The target is the LytR cell envelope-related transcriptional attenuator from Kribbella.

Target sequence: MPSSAPASEPTPTTAPSTGASIPPSERPAVEMYNNTSRKGLAEDVSIRARQAGWTVAGADNWHGKIVGSTVYYPPGMQSEAAQLAKDIAISRTKDALANMKKDRLTVILTTDYAG

Starting antibody Fv, numbered sequentially along each chain: VH: QVQLVQSGAEVKKPGSSVKVSCKASGGTFREFVISWVRQAPGQGLEWMGWINVYEDYTNYAQKFQGRVIITADESSNTAYMELNSLKSEDTAVYYCAKDRDDFVGSPSGSSDDVDDIWGQGTMVTVSS VL: DIVLTQTPLSLPVSLGDQASISCRSSQSLLNDDGETYLHWYLQKPGQSPKLLIYKVSDRASGVPDRFSGSGSGTDFTLKISRVEAEDLGVYFCSQEGLKKPITFGAGTKLELK

Co-folded model of the target and the binder:
């Protein structure tokens, strides 16, 4: 018997009983970028992200005028970005830039990254 | 196609201020870096400062620190440059320019379509 | 601030000549990301400056291959293999860092003899 309820309500994603953590299987992929001259920084932080349960799809260099280390998120992924930022010790999250992929999170590391 | 259109010429007295506008069309304004550069008659180019709209910060040339204010209004896609305490040596054409510092997300780094965009310039004349 | 010194300040040529313009910086232009943001602009009379070369040697969109840039560290060169009438004007080098102030050289006027 179909309900006449507001039909667009999605089934809530069930998380483990600990509450706020997004299950690893529901997380988007991460692209990790090094906007510094510190060799290996994106790779090191990728290891940290993987240890926290994220899939890192790539690591590379970035060349841009980025003020500070930031996790960028496409529409609908702000909670995932906030959790990734916490997991890798970054305080900034911002909407994804036009040249960033719409199906994942993008991290740009700058010289402010302490770790 | 990005275009920058500046406000019209201004004549000012010493000690006053001027605010020049730079309206962008095309592109994604909130991701722009807009520089302001001036050129006194017969002289070279002098960078005054830039605004990174999305990163929410400005950077000023030391010569203009304390006299220049660069702002942006995302709702109107317009950047502004205000220069205070005008002197006769501030007589110049003032340009806004979209910086070519676009992101390049790989070691190869370059884009075949790299270009920068300049406004048409705004003549500011400071005379008693 | 980083000072850019251009030489010569005036360069008289005949059409078809090769031209060479030098830009020397007061300090290394290598940035934290491993790139060198040394650029060249042309300003024709009555016009806004137009980007020719960015990051030392990369041509901007629509710039003919008779323009080439080279250099590293503190010494940079713009070359024009065969000067055409449309190449006349004032050439500026500029530098920028990711977060550093932008500076310009004083300019080199390329003009007919």
């Amino acid at each position: 018997m179909p309900s006449s309820a507001p039909a667009s309500e999605p089934t809530p994603t069930t998380a483990p009983s600990t509450g706020a953590s997004i299950p690893p299987s529901e997380r988007p992929a991460v692209e990790m970028y090094n906007n510094t001259s510190r060799k290996g920084l994106a790779e090191d932080v990728s290891i940290r992200a993987r240890q926290a349960g994220w899939t890192v799809a790539g690591a590379d260099n970035w060349h841009g005028k980025i003020v500070g280390s930031t996790v960028y998120y496409p529409p609908g992924m702000q909670s995932e970005a906030a959790q990734l930022a916490k997991d890798i010790a970054i305080s900034r999250t911002k909407d994804a830039l036009a040249n960033m992929k719409k199906d994942r999170l993008t991290v740009i590391l700058t010289t402010d990254y302490a770790g | 196609q990005v275009q920058l259109v500046q406000s019209g010429a201004e004549v000012k007295k010493p000690g006053s201020s001027v605010k020049v506008s730079c309206k962008a069309s095309g592109g994604t304004f909130r991701e722009f870096v807009i520089s302001w550069v001036r050129q006194a008659p017969g002289q070279g180019l002098e960078w005054m400062g830039w605004i990174n709209v999305y990163e929410d910060y400005t950077n000023y040339a030391q010569k203009f620190q304390g006299r220049v204010i660069i702002t942006a209004d995302e709702s109107s896609n317009t950047a502004y440059m205000e220069l205070n305490s005008l002197k006769s040596e501030d007589t110049a054409v003032y340009y806004c320019a979209k910086d070519r510092d676009d992101f390049v997300g790989s070691p190869s780094g370059s884009s075949d379509d790299v270009d920068d965009i300049w406004g048409q310039g705004t003549m500011v004349t400071v005379s008693s | 601030d980083i000072v850019l010194t251009q030489t010569p300040l005036s360069l008289p040529v005949s059409l078809g000549d090769q031209a060479s313009i030098s830009c020397r910086s007061s300090q290394s232009l290598l940035n934290d990301d491993g790139e060198t943001y040394l650029h060249w602009y042309l300003q024709k009379p009555g016009q806004s400056p137009k980007l020719l070369i960015y990051k030392v040697s990369d041509r901007a969109s629509g710039v003919p291959d008779r323009f080439s840039g080279s250099g590293s560290g503190t010494d940079f060169t713009l070359k024009i293999s065969r000067v055409e009438a449309e190449d006349l004007g004032v050439y500026f080098c500029s530098q920028e860092g990711l977060k550093k102030p932008i500076t310009f050289g004083a300019g080199t006027k390329l003009e007919l003899k």

All structures and binding outcomes here are computed predictions, not measurements.

## Candidate 1

The swaps are VH Y54H and VL Y37W. VH Tyr54 rests against target Lys94 and Leu97 and hydrogen-bonds to the Asp95 backbone, while VL Tyr37 grazes target His63. The predicted effect on binding is favorable, and both carry forward.

VH His54 keeps those contacts and adds packing against target Asp95, which gains a salt bridge to VH Arg30. The larger VL Trp37 ring lies against target His63. Either site could explain the gain.

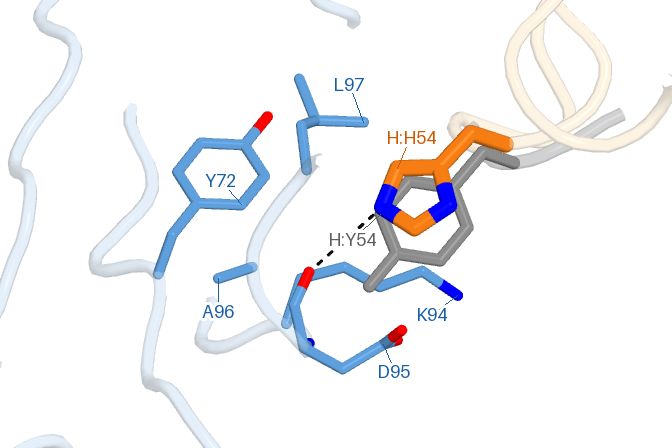
VH Y54H near target Lys94, Asp95 and Leu97, with the old side chain gray, the new orange and target residues blue. Dashes in these pictures mark polar contacts in a single prediction; the text counts only contacts that most of the models share.

## Candidate 2

VH Y57T replaces a ring lying against target Ile66 and Val67. The mutant's predicted binding is diminished, and the swap is dropped.

VH Thr57 reaches only Val67, suggesting it is too short to cover this hydrophobic patch. Elsewhere, VH Arg100 approaches the like-charged target Lys65, and VH Pro107 leaves target Tyr33.

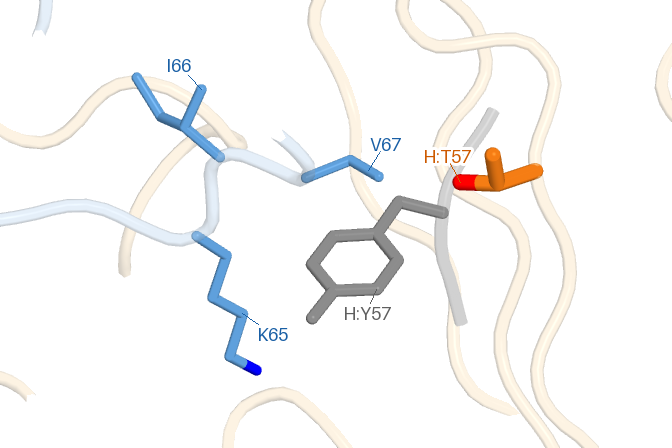
VH Y57T near target Lys65, Ile66 and Val67.

## Candidate 3

VH E31R and VL D33K reverse two charges. VH Glu31 contacts target Leu97 and Ala98, hydrogen-bonding to the latter's backbone; VL Asp33 has no consistent partner. The pair is predicted to bind far less strongly than the running best and is discarded.

VL Lys33 reaches target Asn35, but VH Arg31 only brushes target Asn99. Losing the glutamate's contacts is a plausible cause, though neither swap is isolated.

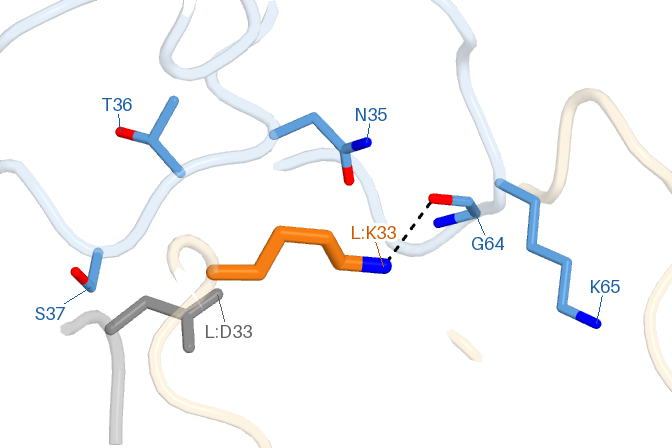
VL D33K near target Asn35, Thr36 and Ser37, with the old binder overlaid on the new pose.

## Candidate 4

VH W50F shrinks the aromatic side chain beside target Lys65. The modelled effect is favorable, and the swap is kept.

VH Phe50 still lies against the lysine, while VH Glu55 and Pro107 lose packing with target Val67 and Tyr33, respectively. The smaller ring may fit better, but the contacts do not explain the gain.

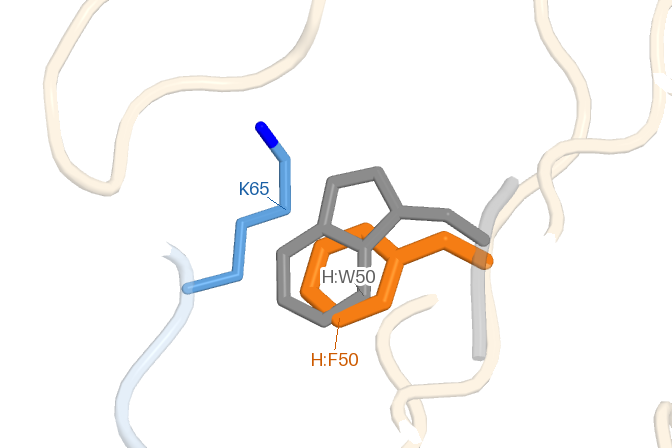
VH W50F beside target Lys65.

## Candidate 5

This candidate combines VH Y57N and D102T with VL E35P and L98I. VH Tyr57 covers target Lys65 to Val67, and VH Asp102 contacts target Trp62 to Gly64, hydrogen-bonding to Trp62. VL Leu98 touches target Asn35, Thr36 and His63; VL Glu35 has no regular contact. Predicted binding is greatly diminished, and none is kept.

VL Pro35 meets target His63, but VH Asn57 retains only target Val67, and VH Thr102 and VL Ile98 make glancing contacts. Thinner packing at three sites probably outweighs the addition.

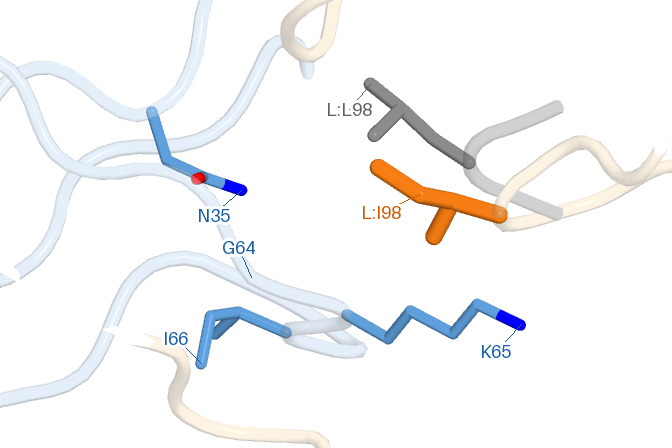
VL L98I near target Asn35 and Gly64, with the old binder overlaid on the new pose.

## Candidate 6

VL W37Y and L98T alter two residues touching target His63; the leucine also meets target Asn35 and Thr36. The pair is expected to make the binder less potent than the running best, which stands.

VL Tyr37 only skims His63, and VL Thr98 loses consistent contact. Bulky side chains around this target histidine appear useful, although the two effects cannot be separated.

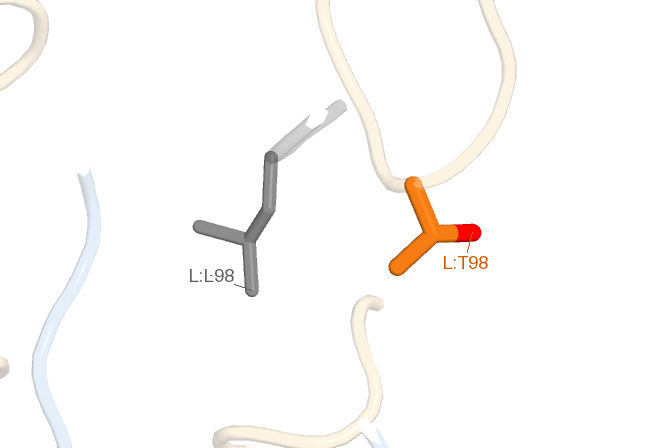
VL L98T, with the old binder overlaid on the new pose and no target residue near enough to draw.

## Candidate 7

VL K99M replaces a lysine that hydrogen-bonds to the backbone of target Val67. The computed effect is unfavorable, so the swap is dropped.

VL Met99 cannot donate that side-chain bond and finds no lasting partner. VH Glu55 also loses its bond to the Val67 backbone, which may contribute.

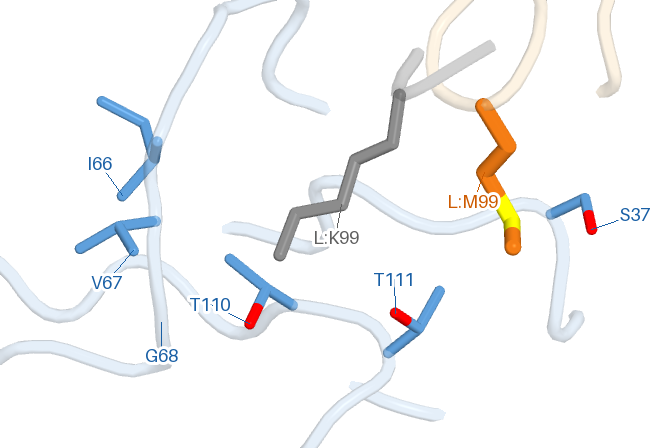
VL K99M near target Ile66, Val67 and Thr111.

## Candidate 8

VL N31D and K99D introduce two acids. VL Asn31 has no stable target contact, while VL Lys99 bonds to the target Val67 backbone. The mutant's predicted binding is enhanced, and it becomes the running best.

VL Asp31 remains unengaged, VL Asp99 grazes target Thr111, and VH Glu55 regains packing against target Val67. The lysine's bond therefore seems dispensable. Added negative charge may suit this lysine-rich site, but the new residues' contacts explain little.

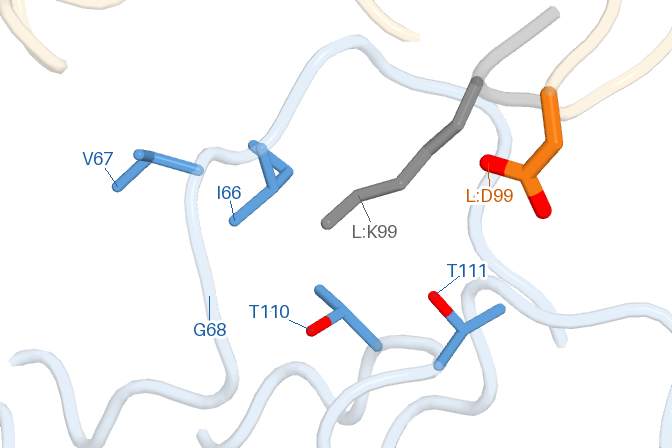
VL K99D near target Val67, Thr110 and Thr111.

## Candidate 9

VH F103H, P107M and D112S accompany VL D32G. VH Phe103 pairs backbone to backbone with target His63, while VH Pro107 and Asp112 lack consistent contacts. VL Asp32 touches target Ser37 and Lys39, bonding to the latter through its own backbone. The swaps are predicted to make the binder more potent than the running best, and all carry forward.

VH Met107 spreads across target Glu31, Tyr33, Gly58 and Ala59. VH His103 keeps the backbone bond, and VH Ser112 stays unengaged. VL Gly32 makes only faint contact, and VL Glu96 loses its salt bridge to target Lys65. The flexible methionine's packing may outweigh these losses, but it is not tested alone.

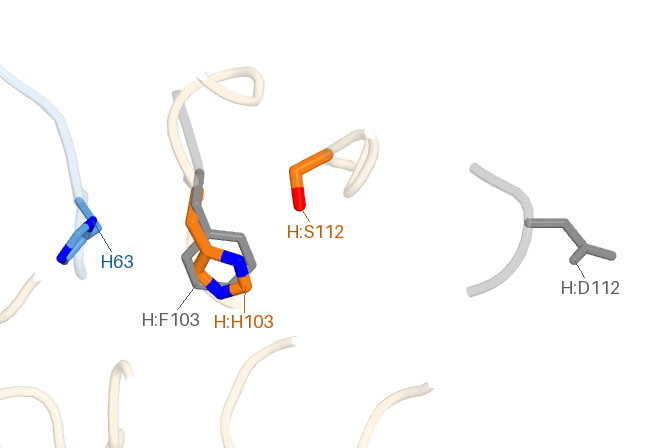
VH F103H and D112S, shown with target His63.

## Candidate 10

The swaps are VH R30K, E31F, N52Q and S106R. In that order, the old residues form a salt bridge with target Asp95, contact Leu97 and Ala98, bond to the Lys65 backbone, and brush Asp60. The predicted effect is strongly unfavorable, and all are discarded.

No reliable pose emerges, so new contacts cannot be assigned. Disturbing several polar anchors together is a possible cause.

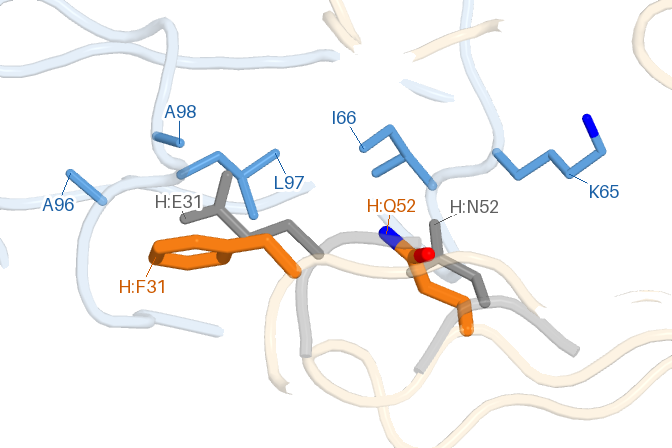
VH E31F and N52Q near target Lys65, Leu97 and Ala98.

## Candidate 11

VH S106T is paired with VL E96D. VH Ser106 grazes target Asp60; VL Glu96 lies against target His63 and bonds to it through its own backbone. Predicted binding is roughly preserved, and the running best stands.

VH Thr106 gains a backbone hydrogen bond to Asp60, while the shorter VL Asp96 keeps its bond but loses packing. These changes may offset each other.

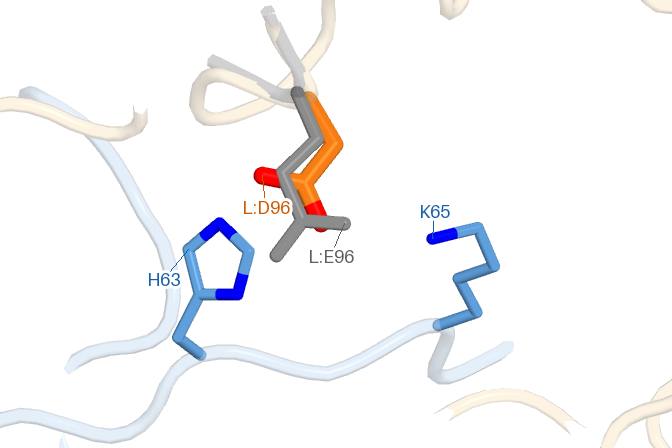
VL E96D near target His63 and Lys65.

## Candidate 12

VH E31R, H54Y, Y57R and M107F alter four contact sites. On the target, these are respectively Leu97 and Ala98, the region around Asp95, Lys65 to Val67, and the Tyr33 patch. The binder is predicted to be far less potent than the running best and is dropped.

Its pose is too uncertain to interpret. Two arginines may suit the basic target surface poorly, and earlier candidates altering VH Glu31 or Tyr57 also fare worse.

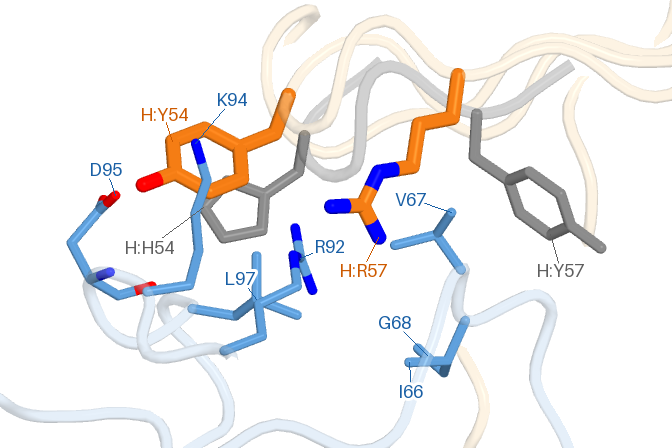
VH H54Y and Y57R, overlaid on the earlier design's pose, near target Val67, Arg92 and Lys94.

## Candidate 13

VH F50S removes the ring beside target Lys65. The computed effect is strongly unfavorable, so phenylalanine stays.

VH Ser50 still touches the lysine, but VH His103 and Gly105 lose their backbone bonds to target His63 and Asn61, and VH Glu55 loses packing against target Val67. An aromatic ring here may brace the neighboring binding loops.

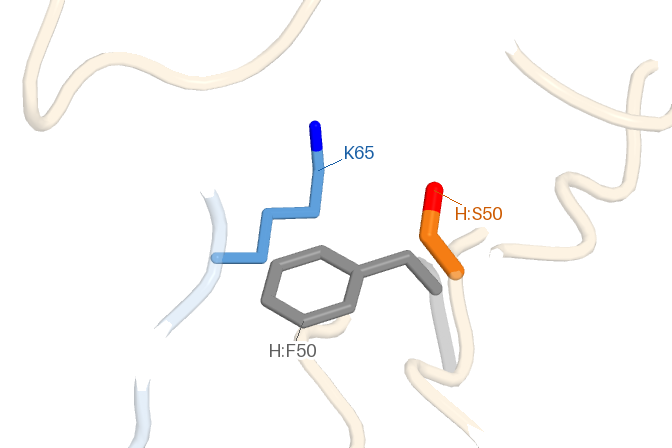
VH F50S beside target Lys65.

## Candidate 14

VL L98F enlarges a residue touching target Ser37 and His63. The mutant's predicted binding is about the same, and the swap is not adopted.

VL Phe98 additionally reaches target Asn35 and Thr36, and VL Glu96 recovers its salt bridge to target Lys65. The contacts do not explain why no gain follows.

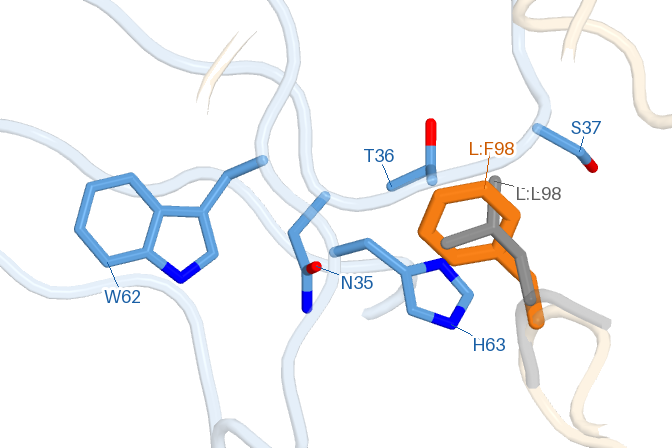
VL L98F near target Asn35, Thr36, Ser37 and His63.

## What the predictions favor

Candidate 9 is the overall best, with far better predicted binding than the start and a confidently modelled interface. It carries VH W50F, Y54H, F103H, P107M and D112S, plus VL N31D, D32G, Y37W and K99D.

Final sequence: VH: QVQLVQSGAEVKKPGSSVKVSCKASGGTFREFVISWVRQAPGQGLEWMGFINVHEDYTNYAQKFQGRVIITADESSNTAYMELNSLKSEDTAVYYCAKDRDDHVGSMSGSSSDVDDIWGQGTMVTVSS VL: DIVLTQTPLSLPVSLGDQASISCRSSQSLLDGDGETWLHWYLQKPGQSPKLLIYKVSDRASGVPDRFSGSGSGTDFTLKISRVEAEDLGVYFCSQEGLDKPITFGAGTKLELK

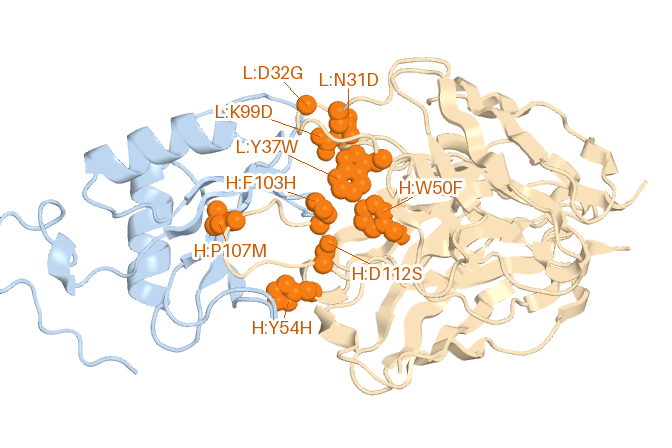
The final complex, with the target pale blue, the binder pale orange and side chains that differ from the start as orange spheres.

The predictions most clearly favor aromatic rings against target Lys65 to Val67. Single swaps support phenylalanine over tryptophan or serine at VH 50, and tyrosine over threonine at VH 57.

The modelled interface also pairs acidic VH Glu55 and Asp99 with target Arg92 and Lys65. VH Arg30, Glu31 and His54 hold the target stretch from Lys94 to Ala98, while VH Asn52, Asp102, His103 and Gly105 hydrogen-bond along target Asn61 to Lys65. Combined swaps suggest methionine at VH 107 for the target Tyr33 patch, and tryptophan at VL 37 with leucine or phenylalanine at VL 98 around target His63.

The predictions disfavor small polar replacements for the rings at VH 50 and 57 and, less certainly, added positive charge or the loss of VH Glu31.